Engineer: The target is the protocatechuate 3,4-dioxygenase alpha chain: MSSIRYSRRRLLGGLGCAALALAAPTAWANLLPTPRQSLGPFYPKDLPLDSDNDLLRVEGHMQGARGIPVQLHGRILDARGEPLDHALVEIWQADANGVYLAQGGGRRDAGFQGYGAFETASSGEYLFRTIRPVPYPGRTPHIHVAVTLPGQPRFVTQCYVRGEPGNERDYLFNALKDPRERELLLADFLPGDDGELVARFDIVLGLTPADA

The starting nanobody is: QVQLQESGGGLVQAGGSLRLSCTTSGFTSSIYTLSWFRQAPGEEREFVGAINSRADVTDYADSVKGRFTISRDNAKNTFYLQMNSLKTEDTAVYYCAALTPGRRGYRDPNKYNYWGQGTQVTVSS

Predicted starting complex, target first:
């Protein structure tokens, strides 16, 4: 099993391209794979007909989503740091009221799509427009993320918000005993230039080179 | 490569029924929304109906609602359009199509990148 610490690259990537001359890890070094997390009970039973990457807008619904807008982005990488194309990225998360699409009910924000998907191209990049996740009983703020490569089983993890006080008490986050693994699941949700938050969350799959 | 191929078109009398099939292959995932469109001569492609990957959410154009049913057999990588109570206005080339994950507008033919070749349906009076 190959692993490499990725957090320095993610931090440098968060500061922009100015660090590229100093930051590139060696192309042949293995990155630490992103740890798995539970799928949970709220993956949607009924996937929407439009499952696009803009969770703030529901087709045919006039009111937009409640919550703080976020551009969640990153790259899907193999263990060698190479970008993976044709990776299906899915996210699902609770709305601003703490309610998932799968739960339904009158408290759910009908303006929030609650699920989205994006298929990577050669850059391995993905992008979603969503809301900053909110806490709900028993869980710190988080976004569920799944990645599926052609012919491979679904990889599932969760993106957590750095600095949230609930992270110290969240049982799924703290089930990861290695602090380096917990670090890989934290994203900085920082103000962007257009008034929306921006969060970078790269995912490293633990593939052997022959699988690529 | 994502590939789609229609079959089952033909000539049928008004009031009759016909079942179209679309065989799919090369999908990178199972979450593609699959749709039927149709095109009469000199007309734009028109949405007929859509089905999600789990076959549990569908939508139909008003003109076919109650008469047409989309279904899906994941074991055979095939989805179907059952057309009942056919009218002469249903005469068209019927196309199946797949909506790439991360796209919006399942009713808009311009949002689709993957199409079958089409199959002719002719409804005689």
């Amino acid at each position: 099993m190959s692993s490499i610490r990725y957090s320095r690259r993610r931090l440098l990537g968060g500061l922009g391209c100015a660090a590229l001359a100093l930051a590139a890890p060696t192309a042949w070094a293995n990155l630490l794979p992103t740890p798995r997390q539970s799928l949970g009970p709220f993956y949607p039973k009924d996937l929407p007909l439009d499952s696009d990457n803009d969770l703030l807008r529901v087709e045919g619904h006039m009111q937009g989503a409640r919550g703080i807008p976020v551009q969640l982005h990153g790259r899907i990488l193999d263990a060698r740091g190479e970008p993976l194309d044709h990776a299906l990225v899915e996210i699902w998360q609770a709305d601003a009221n703490g309610v998932y699409l799968a739960q339904g009910g009158g408290r759910r924000d009908a303006g929030f799509q609650g699920y989205g998907a994006f298929e990577t191209a050669s850059s391995g990049e993905y992008l979603f427009r969503t809301i900053r996740p909110v806490p709900y009983p028993g869980r710190t703020p988080h976004i569920h993320v799944a990645v599926t490569l052609p012919g491979q089983p679904r990889f599932v993890t969760q993106c957590y918000v750095r600095g949230e006080p609930g992270n110290e008490r969240d049982y799924l986050f703290n089930a990861l005993k290695d602090p380096r693994e917990r670090e890989l699941l934290l994203a900085d949700f920082l103000p962007g230039d257009d008034g929306e938050l921006v969060a970078r969350f790269d995912i490293v799959l633990g593939l052997t080179p022959a699988d690529a | 490569q994502v590939q789609l191929q229609e079959s089952g078109g033909g000539l049928v009398q008004a009031g009759g029924s016909l079942r179209l099939s679309c065989t799919t292959s090369g999908f990178t995932s199972s979450i593609y929304t699959l749709s039927w469109f149709r095109q009469a001569p000199g007309e734009e492609r028109e949405f007929v109906g859509a089905i999600n990957s789990r076959a549990d959410v569908t939508d139909y154009a008003d003109s076919v609602k109650g008469r047409f049913t989309i279904s899906r057999d994941n074991a055979k990588n095939t989805f179907y359009l059952q057309m009942n109570s056919l009218k002469t206005e249903d005469t068209a080339v019927y196309y199946c199509a797949a909506l790439t994950p991360g796209r919006r507008g399942y009713r808009d033919p311009n949002k689709y990148n993957y199409w079958g070749q089409g199959t002719q349906v002719t409804v005689s009076s």

Analyst: All structures and outcomes here are computed predictions, untested by experiment.

Engineer: Numbering each chain sequentially, what does G105L in the binder's CDR3 do?

Analyst: It comes out behind in the prediction. Gly105 hydrogen-bonds through its backbone to target Asp50, while the leucine design has no reliable pose. The loop may need glycine's small size or flexibility.

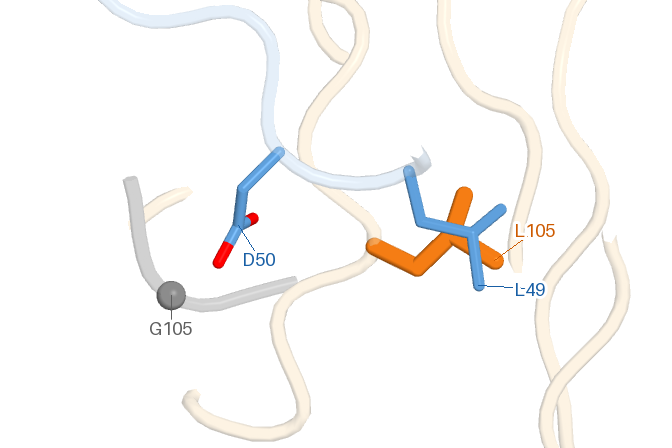
G105L overlaid on the parent's pose, with the old residue gray, the new one orange, and target Leu49 and Asp50 blue. These views use one predicted model apiece and draw its polar contacts as dashes; the text counts only contacts that most of the models share.

Engineer: What about I31E in CDR1?

Analyst: The modelled interface deteriorates. Ile31 rests against target Leu88, and with glutamate the binder cannot be placed with confidence. A charge probably suits that hydrophobic neighbour poorly.

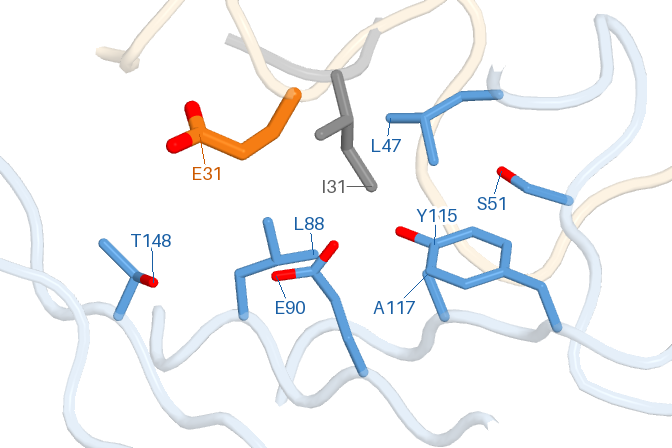
I31E with target residues including Leu47, Leu88 and Glu90.

Engineer: And N52W in CDR2?

Analyst: That design falls behind the parent. Asn52 hydrogen-bonds to the backbone of target Leu47. Tryptophan gives no dependable pose, perhaps because its large ring cannot stand in for a small amide.

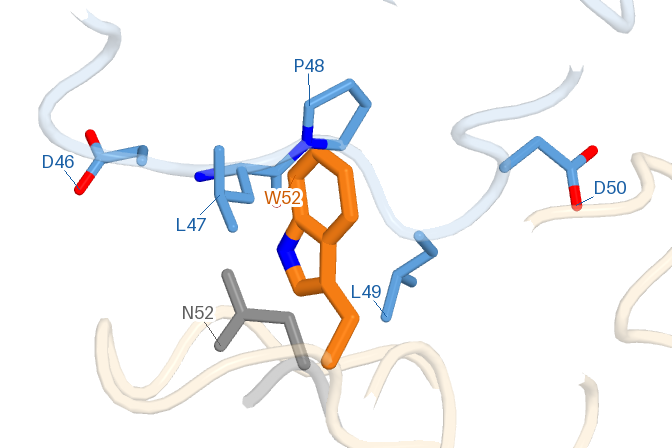
N52W overlaid on the parent's pose, with target Asp46 through Asp50.

Engineer: How does R54K/G105P, spanning CDR2 and CDR3, fare?

Analyst: The prediction puts it behind. Binder Arg54 hydrogen-bonds to the backbone of target Pro44 and Lys45, and Gly105 to target Asp50. Lysine has fewer donor groups and proline lacks a backbone NH, but the new pose is uncertain and neither mutation can be singled out.

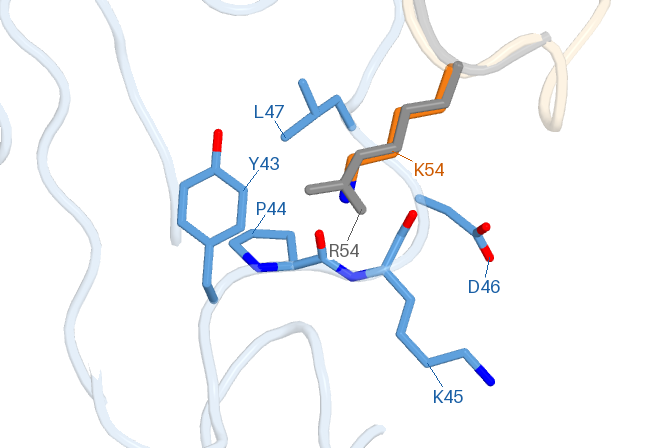
R54K overlaid on the parent's pose, with target Tyr43 through Leu47.

Engineer: What happens with R104K/Y106L in CDR3?

Analyst: The modelled interface worsens. Arg104 forms a salt bridge with target Asp52 and hydrogen-bonds to Gln113 and the backbone of Asp54 and Arg57. Binder Tyr106 lies against target Leu49 and Asp50. No trustworthy pose emerges with the shorter side chains, and either could be responsible.

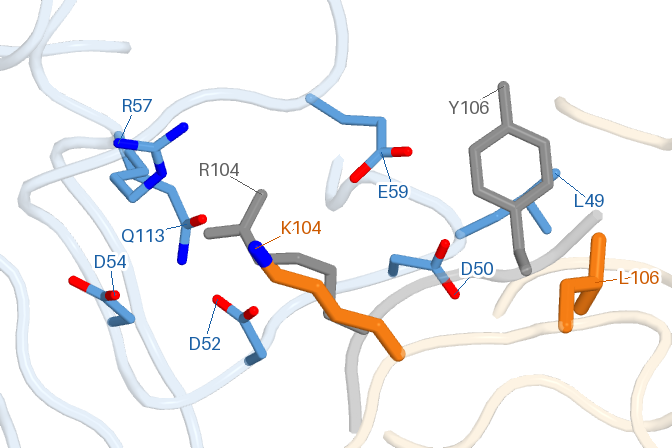
R104K/Y106L with target residues including Leu49, Asp50, Asp52 and Arg57.

Engineer: And R104Y alone?

Analyst: It also comes out behind, with its placement unresolved. Tyrosine cannot form the salt bridge to target Asp52, so arginine's charge and multiple donors probably matter, despite the like charge of target Arg57 nearby.

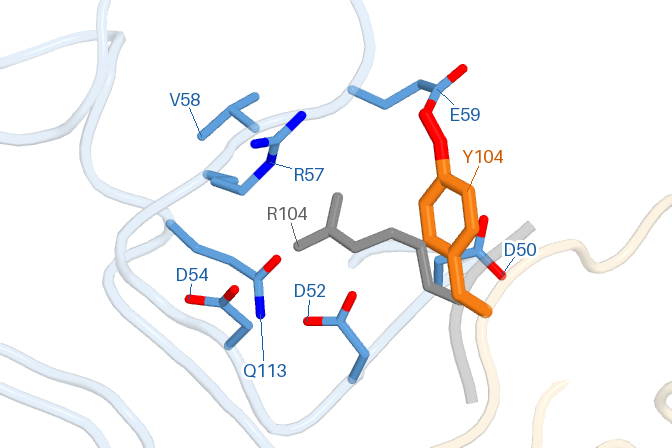
R104Y with target residues including Asp52, Asp54, Arg57 and Gln113.

Engineer: What does S53F/G105P do?

Analyst: It trails the parent, which is still the starting design. Ser53 in CDR2 only grazes target Leu47, and the new design has no reliable pose. Phenylalanine may crowd the surface, or proline may disturb the backbone bond to target Asp50; the pair leaves that open.

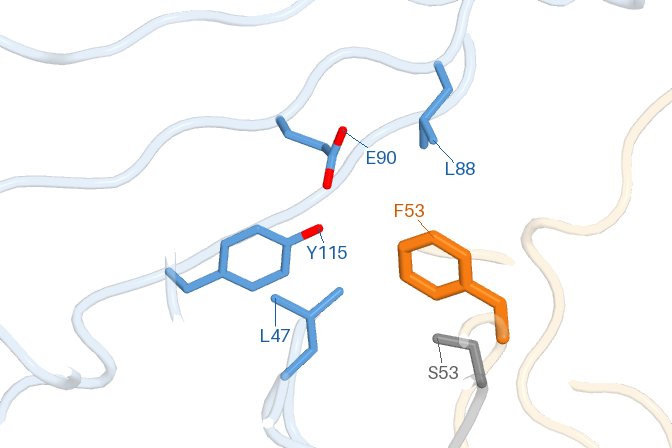
S53F with target Leu47, Leu88, Glu90 and Tyr115.

Engineer: How about T33S in CDR1?

Analyst: It comes out far ahead in the prediction and becomes the parent. Serine keeps threonine's hydrogen bond to the backbone of target Leu49 and now also nestles against that residue. Binder Ile31 gains contact with target Glu90, and binder Asn52 a bond to the target's Pro48 backbone. Binder Arg54 trades its bond to target Lys45 for one to Tyr43, and binder Asp56 no longer sits near the like charge of target Asp46. The loops seem to settle differently, which may explain the gain.

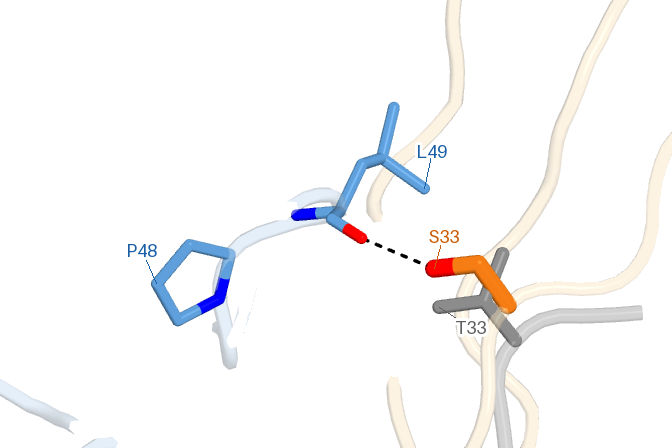
T33S with target Pro48 and Leu49.

Engineer: On that parent, what does S29P in CDR1 do?

Analyst: The modelled interface deteriorates sharply, leaving no credible pose. Ser29 only brushes target Leu88 and Glu119, so its contacts don't explain this. Proline may distort the loop.

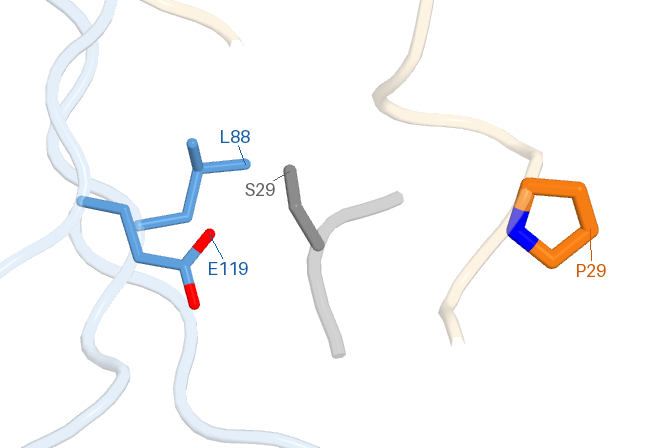
S29P overlaid on the parent's pose, with target Leu88 and Glu119.

Engineer: And T58M in CDR2?

Analyst: This one comes out behind. Both residues make only glancing contact with target Leu49, so the effect looks indirect. Binder Ile31 and Arg54 lose their contacts with target Glu90, binder Asn52 loses its bond to target Pro48, and binder Asp56 again approaches target Asp46.

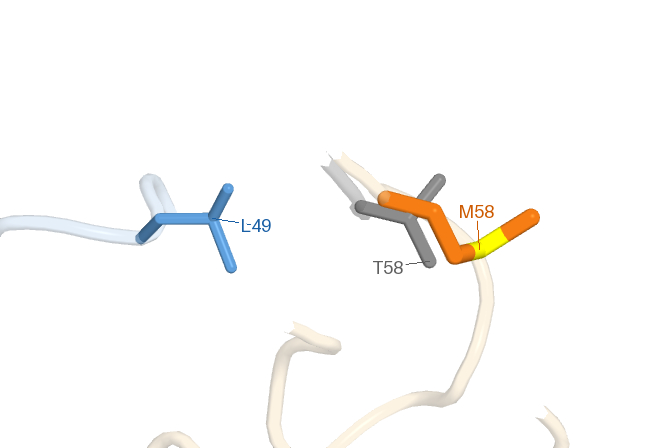
T58M with target Leu49.

Engineer: What about L99K in CDR3?

Analyst: The prediction puts it far behind. Leu99 scarcely reaches target Leu49 and Asp50, and the lysine design cannot be placed reliably. Those contacts explain little, though leucine may support the binder's own loop structure.

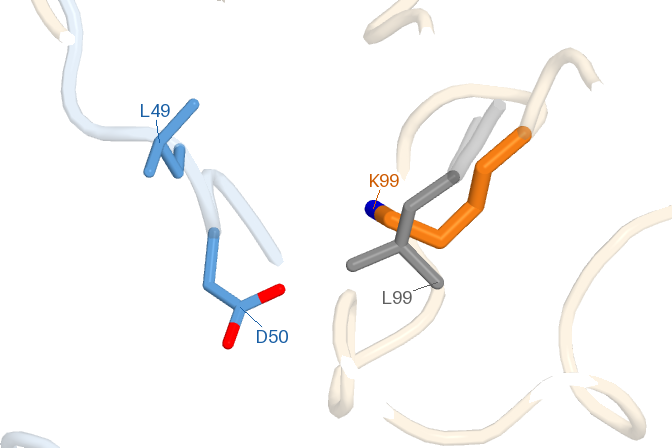
L99K with target Leu49 and Asp50.

Engineer: How does S33V/V57T, in CDR1 and CDR2, compare?

Analyst: The modelled interface improves, and both mutations carry forward. Val33 stays against target Leu49 but gives up serine's hydrogen bond. Thr57 also keeps contact with Leu49, while exchanging valine's packing against target Asp46 for a hydrogen bond to the Leu47 backbone. That may help offset binder Arg54 losing its contacts with target Tyr43, Leu47 and Glu90, but neither mutation can take the credit alone.

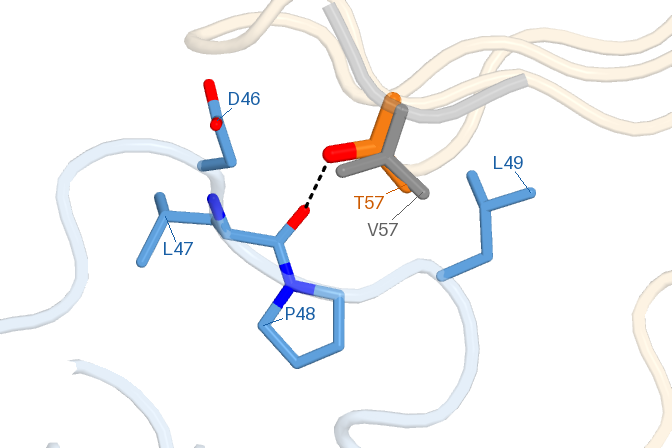
V57T with target Asp46 through Leu49.

Engineer: What does G102N in CDR3 change?

Analyst: It comes out about level, so the parent stays. Glycine's backbone bond to target Ala117 gives way to asparagine's contact with Phe118 and bond to the Glu119 backbone. Binder Pro101 loses its own contact with Phe118, so the changes plausibly cancel.

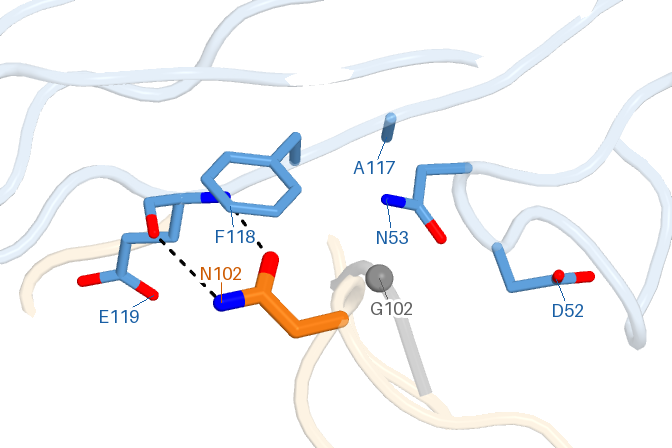
G102N with target residues including Ala117, Phe118 and Glu119.

Engineer: And T28I in CDR1?

Analyst: That design comes out ahead and becomes the parent. Thr28 touches target His86 and hydrogen-bonds to Glu119, whereas isoleucine makes no lasting target contact. Its neighbours take over: Phe27 meets target His86, Ser29 meets target Pro150, and Ser30 bonds to target Glu119. Binder Ile31 loses contact with target Leu47 and Leu88, and binder Ala50 with target Leu49. The benefit probably comes from a repositioned CDR1.

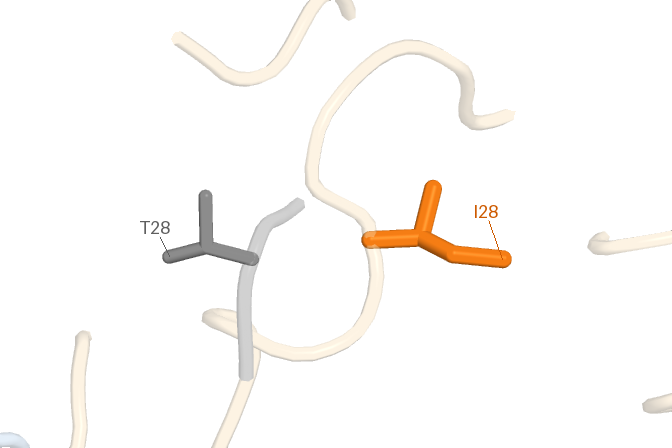
T28I, with the old binder overlaid on the new pose.

Engineer: What about G105K in CDR3?

Analyst: The modelled interface deteriorates badly. In this parent Gly105 only skims target Asp50. Lysine reaches target Glu59, and binder Ala50 regains target Leu49, but CDR1 loses its contact with target Pro150 and its bonds to Glu119 and the Pro48 backbone. A side chain here may shift the whole binder.

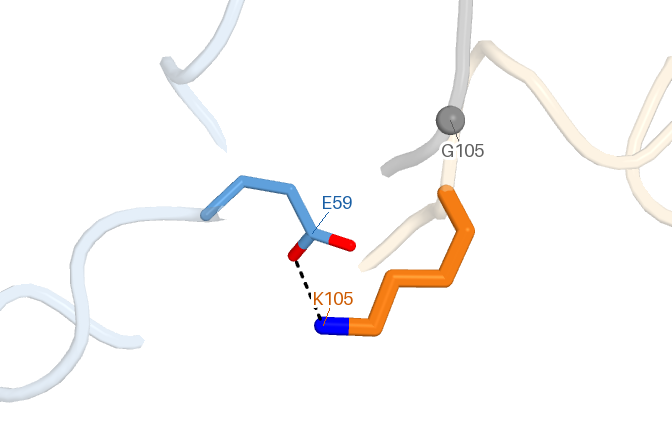
G105K with target Glu59.

Engineer: Which design is best overall?

Analyst: The one carrying T28I/T33V/V57T, which comes out far ahead of the start and has a confidently predicted interface: QVQLQESGGGLVQAGGSLRLSCTTSGFISSIYVLSWFRQAPGEEREFVGAINSRADTTDYADSVKGRFTISRDNAKNTFYLQMNSLKTEDTAVYYCAALTPGRRGYRDPNKYNYWGQGTQVTVSS

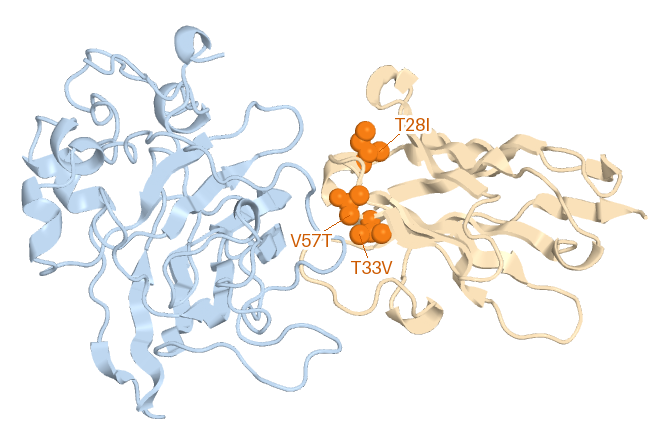
The final complex, with the target pale blue, the binder pale orange and the T28I/T33V/V57T side chains as orange spheres.

Engineer: What does this target want from a binder?

Analyst: The predictions favor hydrophobic packing and backbone hydrogen bonds along the target loop around Leu47 to Asp50. Binder Tyr32, Val33 and Tyr106 cover Leu49, while the small polar Asn52 and Thr57 bond to that loop's backbone. Position 33 suits serine, or valine when paired with Thr57.

They also favor two binder arginines. Arg104 pairs with target Asp52, and in the final model Arg54 again pairs with target Glu90 and bonds to Tyr43, as well as Tyr115. Binder Pro101 supplies a compact nonpolar surface for target Leu88 and Phe118. With isoleucine at 28, CDR1 offers the Phe27 ring to target His86 and Ser30 as a hydrogen-bond partner for target Glu119.

In the binder, the predictions favor keeping Gly105 and avoiding proline at 29, glutamate at 31, tryptophan at 52, lysine at 99 and tyrosine at 104. Positions 29, 99 and 105 show that a residue with little target contact can still be costly to change.